Editing a nanobody against a DUF7684 domain-containing protein from Cytophagales

Target sequence: MEGIINNRLVKLVEYSTENNWSDQLPNKDWLCILVANDMPRRYIDEVISKIIAKDVGYVCAIGNQAELAHDLVDEEISFRYAEIEKTYLPNHTIVTTWHNDYEDGIWFALLAADSEEFKIKEVVIFAMIDGHETKRVKACLEKKKMKSQI

Starting nanobody: QVQLQESGGGLVQPGGSLRLSCAASGFTVKSYSMGWFRQAPGKEREFVAASDSYRGRTNYADSVKGRFTISTDNAKNTVYLQMNSLNSGDTAVYYCAASEAHSSYLDSAGLYHYWGQGTQVTVSS

A model of the two together, with the target as the first chain:
């Protein structure tokens, strides 16, 4: 499940209301692949708040809520930037993308995404999806591992 | 599979106009983010213009706003860069770029994975 692809440490973290998944997140030099299907907005808002607090540098959204999740990240960044009261916002740009296809989005995040402000050292696949869709994501990841070993 | 082929470059006088074309294959330009970048001798590649036809968004570098227009022809799967009021600062190799990613950051070269070979534009006095 986890491994090194394109010199990036890859982890999968699953959303849960029953554990402190945010402790599994990096705190610098990382990209989040946010995978969201049919989630209530309040859970997406929670995840966005916590990944920003962990200095996420790049967010690639996939799943049937990809566009919504992308827009919510951009809206939260814009809100915090304009806010008079201090809410933490990293000094670096948080680049956001969304993708219509799991395989394309995972490929982009692992192999194509790049930042001028930091080197992407870790990629977290953050799963807000059911077990069937998690299996699809893992299958895409295994394809990329096999290609990288050739 | 994905290929981008630029054309329409050439020599033009200051104040003149050119239209660059980027013919795409292996994907539908309507579904992708499309950009134009340029690189002058001895300089780093810089952003010129980009569009995301899916959302109807465009972005332009400040140096070309009001003079350049990016557009698409979905039937021909082609992206254009109309360049008006050209000056010597516009002399460069112009590159077409494409990405399946959608983003508010269309001006970031790191967004784009696919690149054409470039077409030379020369503005001579």
């Amino acid at each position: 499940m986890e491994g090194i692809i394109n010199n990036r440490l890859v982890k999968l973290v699953e959303y849960s209301t029953e554990n402190n998944w945010s402790d599994q997140l990096p705190n610098k030099d990382w990209l989040c692949i946010l995978v969201a299907n049919d989630m209530p907005r309040r859970y997406i808002d929670e995840v966005i708040s916590k990944i920003i607090a962990k200095d996420v540098g790049y967010v690639c959204a996939i799943g049937n809520q990809a566009e919504l999740a992308h827009d919510l990240v951009d809206e939260e960044i814009s809100f915090r930037y304009a806010e008079i009261e201090k809410t933490y916002l990293p000094n670096h740009t948080i680049v956001t993308t969304w993708h219509n296809d799991y395989e394309d989005g995972i490929w982009f995040a692992l192999l194509a995404a790049d930042s001028e402000e930091f080197k992407i050292k870790e990629v977290v696949i953050f799963a807000m999806i059911d077990g069937h869709e998690t299996k699809r994501v893992k299958a895409c990841l295994e394809k990329k591992k096999m290609k990288s070993q050739i | 599979q994905v290929q981008l082929q630029e054309s329409g470059g050439g020599l033009v006088q200051p104040g003149g106009s050119l239209r660059l074309s980027c013919a795409a294959s292996g994907f539908t330009v309507k579904s992708y983010s499309m950009g134009w970048f340029r690189q002058a001798p001895g300089k780093e590649r810089e952003f010129v213009a980009a569009s995301d036809s899916y959302r109807g968004r465009t972005n332009y570098a400040d140096s070309v706003k009001g003079r350049f227009t990016i557009s698409t022809d979905n039937a021909k799967n082609t992206v254009y860069l109309q360049m008006n009021s050209l000056n010597s600062g516009d002399t460069a190799v112009y590159y077409c770029a494409a990405s399946e990613a959608h983003s508010s950051y269309l001006d970031s070269a790191g967004l784009y994975h696919y690149w054409g070979q470039g077409t030379q534009v020369t503005v001579s006095s």

The site comprised a target strand running from Val95 to His99, the neighbouring loops, and helices carrying the acidic Glu67, Asp71, Asp74 and Asp104 and the aromatic Trp107 and Phe108. The nanobody laid CDR3 along the strand, while its CDR2 residues Tyr54 and Arg55 met target Trp98 and the Glu67–Asp71 pair, respectively. Numbering is sequential along each chain, not by an antibody scheme. The structures and the effect of every edit were inferred by computation, not measured.

Step 1 changed binder Ser103 to Tyr and Tyr114 to Val, and predicted affinity decreased sharply. Ser103 had hydrogen-bonded to the backbone of target Thr96 and rested against Thr97, whereas Tyr114 had only grazed target Trp107. The variant could not be placed reliably. A ring may have been too large for the serine's place, but this step could not separate the two edits.

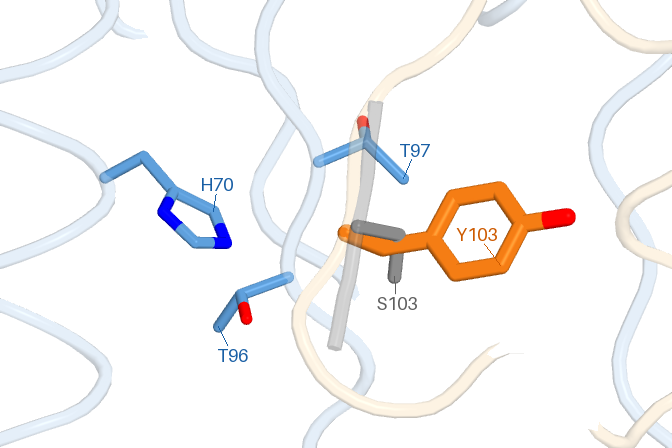
Binder Ser103 to Tyr near target His70, Thr96 and Thr97, with the old side chain in gray, the new one in orange and target residues in blue. These views use one predicted model apiece and draw its polar contacts as dashes; the text counts only contacts that most of the models share.

Step 2 changed binder Ser103 to Gly, and computed binding went far down, with no dependable placement on the target. Glycine cannot crowd anything, so the likely causes were the missing hydroxyl beside target Thr96 and a more flexible loop.

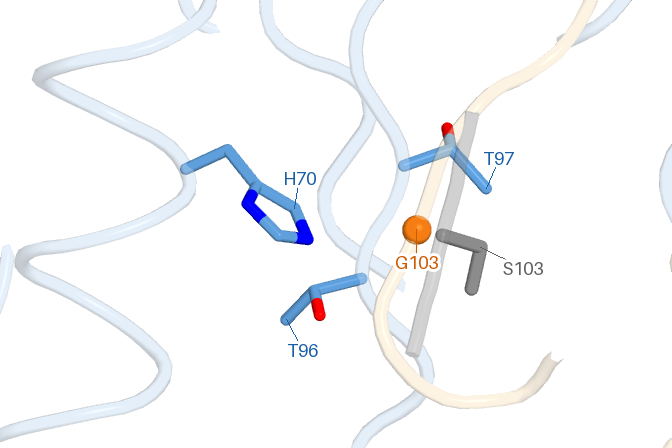
Binder Ser103 to Gly near target His70, Thr96 and Thr97.

Step 3, binder Ser103 to Gln, came out behind in the prediction, though by less. Its binding position was also uncertain. Glutamine can still donate a hydrogen bond, but it was probably too long to stand in for serine so close to the target strand.

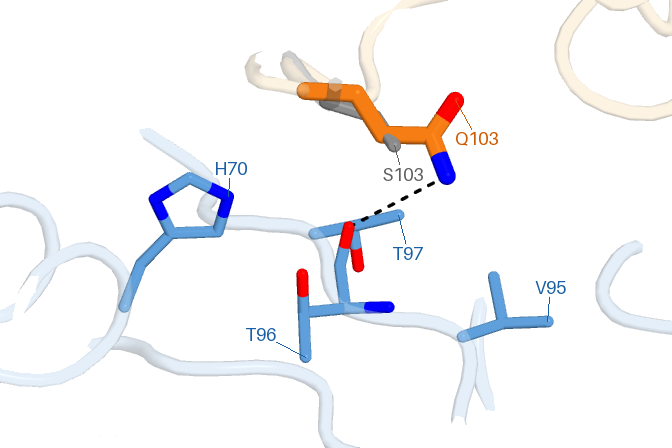
Binder Ser103 to Gln beside target His70, Val95, Thr96 and Thr97.

Step 4 changed binder Arg55 to Asp, and the predicted effect was negative. Arginine had lain against target Glu67 and formed salt bridges with both Glu67 and Asp71. No trustworthy complex emerged, plausibly because the edit turned attraction to these acids into repulsion. The starting nanobody remained the working design.

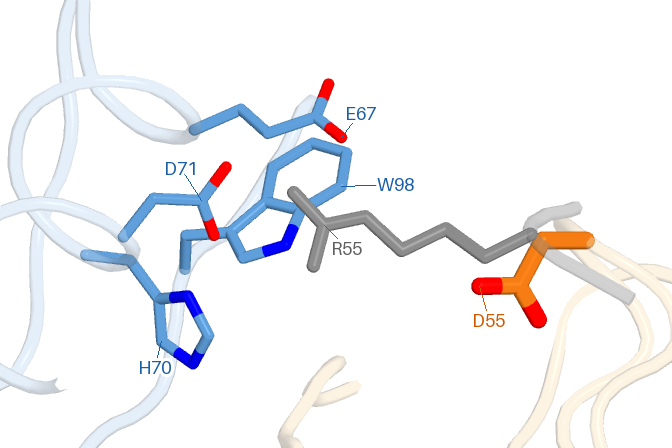
Binder Arg55 to Asp with target Glu67, His70, Asp71 and Trp98.

Step 5 changed binder Gly110 to Leu, and predicted affinity increased. Glycine had only brushed the target around Tyr58, Phe108 and Ala112 to Asp114. Leucine reached loop residues Ser115 and Glu116 of the target, and binder His113 gained contact with target Phe108. The larger side chain seemed to cover surface that glycine had left unused. Leu110 entered the working design.

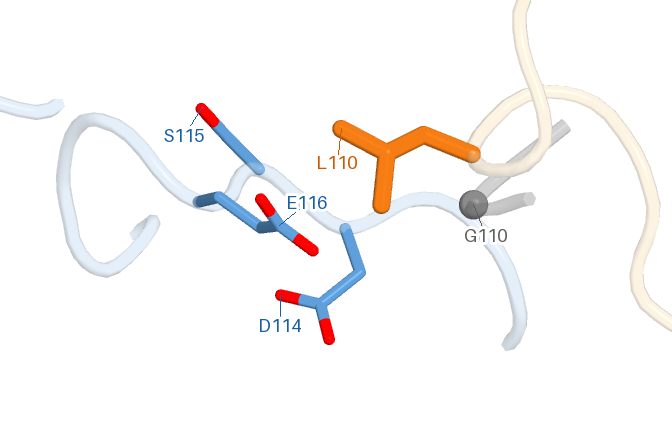
Binder Gly110 to Leu beside target Asp114, Ser115 and Glu116.

In step 6, with binder Leu111 changed to Asp, the nanobody was predicted to bind much more weakly. Leucine had made only light contact with target Thr97 and Phe108, yet the variant had no well-defined position. A carboxylate is costly to remove from water, which may explain why it fared so poorly near an aromatic surface.

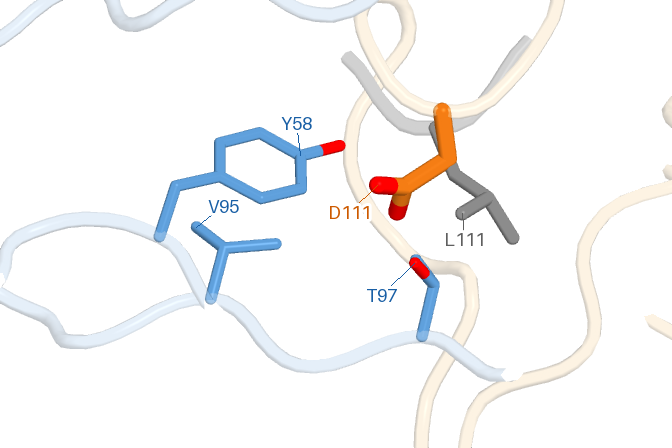
Binder Leu111 to Asp near target Tyr58, Val95 and Thr97.

Step 7 changed binder Ser108 to Leu, and computed binding went up. Serine had made no consistent contact, and leucine just reached target Val95. Meanwhile, binder Leu111 settled against target Phe108 as binder Glu100 lost its contact with that ring. The light touch alone hardly explained the gain, so a small rearrangement of CDR3 may have contributed. Leu108 was kept.

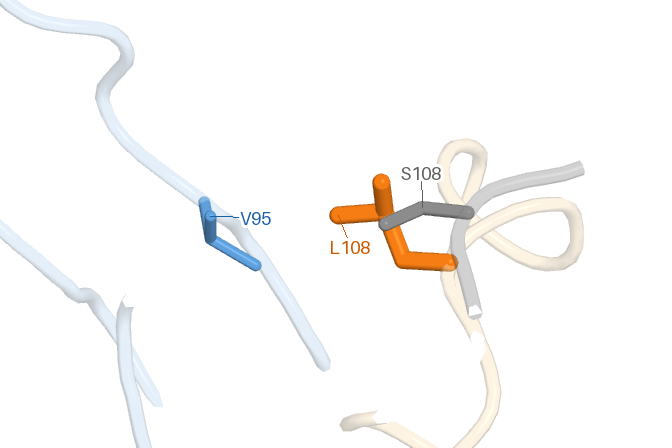
Binder Ser108 to Leu near target Val95.

Step 8, binder Ala101 to Gly, came out far behind in the prediction. Alanine had nestled against target Thr97 and Phe108, while glycine only skimmed target Trp98 and His99. A single methyl group apparently filled the space between strand and helix, and it may also have steadied the loop.

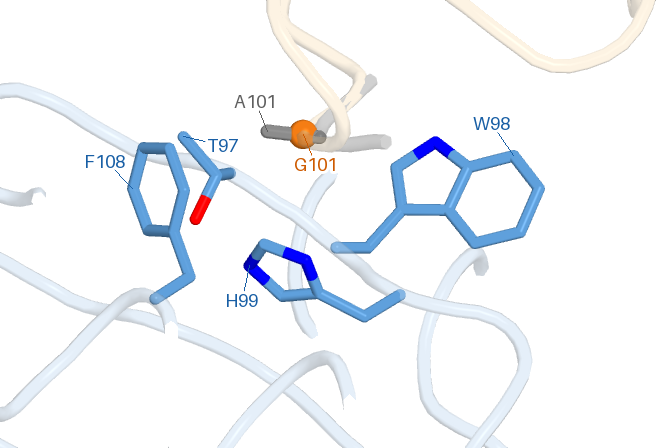
Binder Ala101 to Gly among target Thr97, Trp98, His99 and Phe108.

Step 9 changed binder Ser103 to Leu and Tyr114 to Asp, with a strongly negative predicted effect. The complex was too uncertain for new contacts to be read. Leucine had no hydroxyl to offer the backbone of target Thr96, and aspartate put a charge where tyrosine had grazed target Trp107. Either could have mattered.

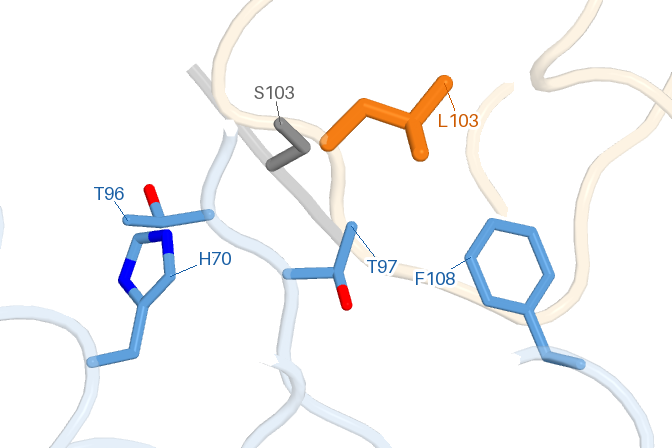
Binder Ser103 to Leu near target His70, Thr96, Thr97 and Phe108.

Step 10 changed binder Tyr54 to Ile and Glu100 to Val, and the variant was predicted to bind more tightly. Isoleucine rested on target Trp98, as tyrosine had. Glutamate had lain against target Asp104, acid beside acid; valine kept that contact and added target Trp107 and Phe108, although binder Leu111 drew away from the latter. Trading repulsion for nonpolar contact was a plausible explanation, but neither edit was tested alone. Both joined the working design.

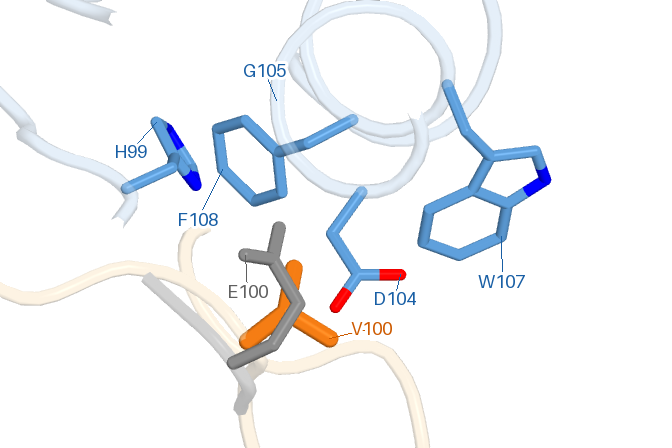
Binder Glu100 to Val with target His99, Asp104, Trp107 and Phe108.

Step 11 tried binder Ser103 to Gly in this new background, and predicted affinity decreased. The hydrogen bond to target Thr96 and the contact with Thr97 gave way to faint touches on His70, Thr96 and Trp98. Binder Val100 gained a backbone hydrogen bond to target His99, and binder Leu111 returned to target Phe108, without making up the loss. The penalty was milder than in step 2, perhaps because the surrounding interface now held the loop better.

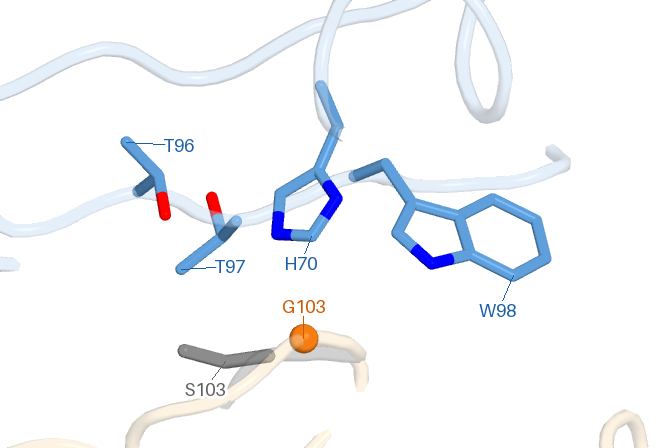
Binder Ser103 to Gly beside target His70, Thr96, Thr97 and Trp98.

Step 12 changed binder Arg55 to Asn, and computed binding went down. The salt bridges to target Glu67 and Asp71 vanished, and asparagine scarcely reached Glu67, although binder Leu111 regained target Phe108. Since a neutral replacement fell behind as the acidic one had, arginine's positive charge and reach both seemed useful.

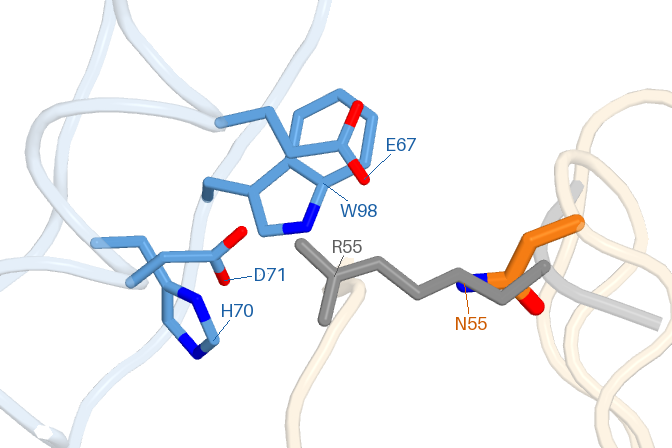
Binder Arg55 to Asn with target Glu67, His70, Asp71 and Trp98.

Step 13 changed binder Val100 to Lys and His102 to Leu, and predicted affinity decreased greatly, leaving no reliable complex. Lysine might have paired with target Asp104, but it would also have brought charge to the aromatic patch that valine had covered. Histidine had lain against target Trp98 and shared a backbone-to-backbone hydrogen bond with it. Leucine could in principle keep that bond, though not the flat ring. The two effects remained entangled.

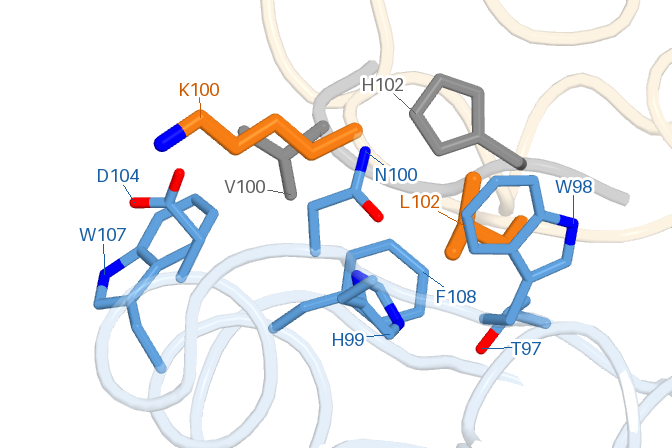
Binder Val100 to Lys and His102 to Leu, laid onto the earlier design's pose, near target Trp98, Asp104, Trp107 and Phe108.

In step 14, binder Tyr105 to His had a negative predicted effect. Histidine kept the hydrogen bond to the backbone of target Ile94 and the contact with Val95, and it also touched and hydrogen-bonded to Thr96. However, it lost target Thr93, and binder His113 lost target Ala112. The larger ring's coverage seemed to be worth more than an added hydrogen bond.

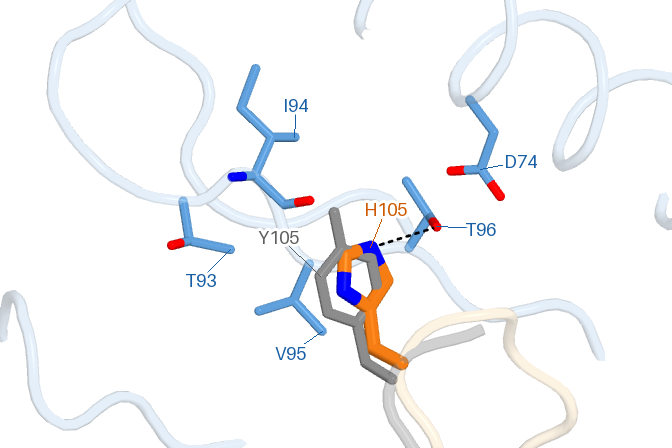
Binder Tyr105 to His beside target Asp74 and Thr93 through Thr96.

Step 15 changed binder Val100 to Thr and Ala101 to Asn, and computed binding went down steeply. The variant could not be positioned with confidence. Both original side chains had touched target Phe108, so added polarity there, or asparagine's bulk, may have been responsible.

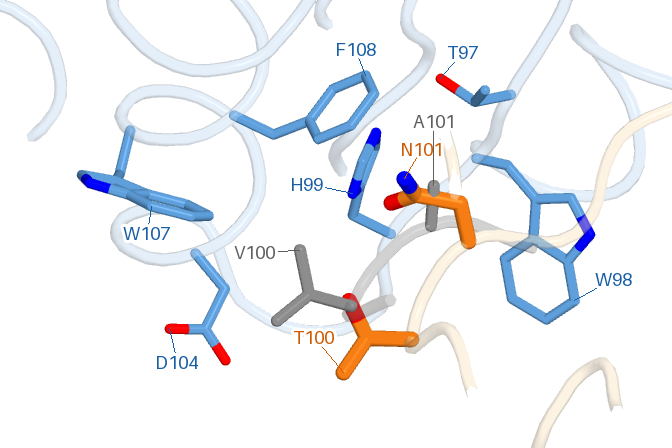
Binder Val100 to Thr and Ala101 to Asn near target Thr97, Asp104, Trp107 and Phe108.

Step 16, binder Arg55 to Thr with Ala101 to Leu, came out far behind in the prediction, again without a clear binding position. Threonine could not form salt bridges with target Glu67 and Asp71, and leucine probably overfilled the space by target Thr97 and Phe108. Each edit's share was unknown.

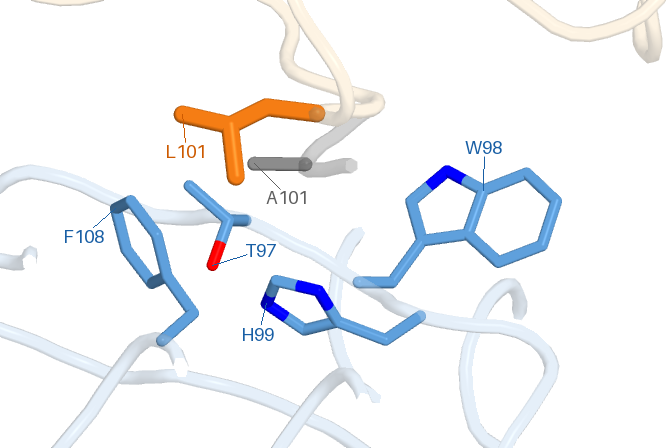
Binder Ala101 to Leu among target Thr97, Trp98, His99 and Phe108.

The working design from step 10 was the best overall. It carried Tyr54 to Ile, Glu100 to Val, Ser108 to Leu and Gly110 to Leu, had a confidently modelled interface, and was predicted to bind far more tightly than the start.

Final nanobody: QVQLQESGGGLVQPGGSLRLSCAASGFTVKSYSMGWFRQAPGKEREFVAASDSIRGRTNYADSVKGRFTISTDNAKNTVYLQMNSLNSGDTAVYYCAASVAHSSYLDLALLYHYWGQGTQVTVSS

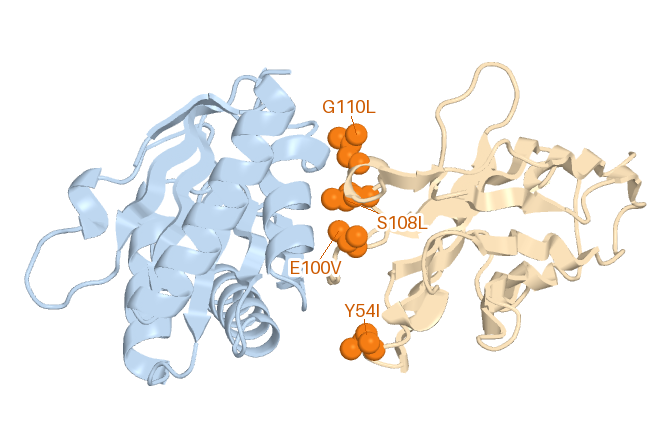
The whole final complex, with the target in pale blue, the binder in pale orange and side chains that differ from the start as orange spheres.

The predictions favored a binder whose CDR3 fitted closely along the target strand. Its core was a small, nonpolar Ala101 against target Thr97 and Phe108, His102 pairing with the backbone of target Trp98, a short, hydrogen-bonding Ser103 at target Thr96, and a large aromatic Tyr105 over target Thr93 and Val95. Binder Arg55 supplied a long, positive side chain for target Glu67 and Asp71. Binder Ser104 bonded to target Asp74, and binder His113 lay on the aromatic helix, but neither was varied.

Around that core, the predictions favored leucine at binder positions 108 and 110, and Ile54 together with Val100. They disfavored every replacement tried for binder Ser103, the loss of Arg55, shrinking Ala101 or Tyr105, and an acid at position 111. Larger residues at binder position 101, and lysine or threonine at 100, also looked unpromising, though only in combined edits.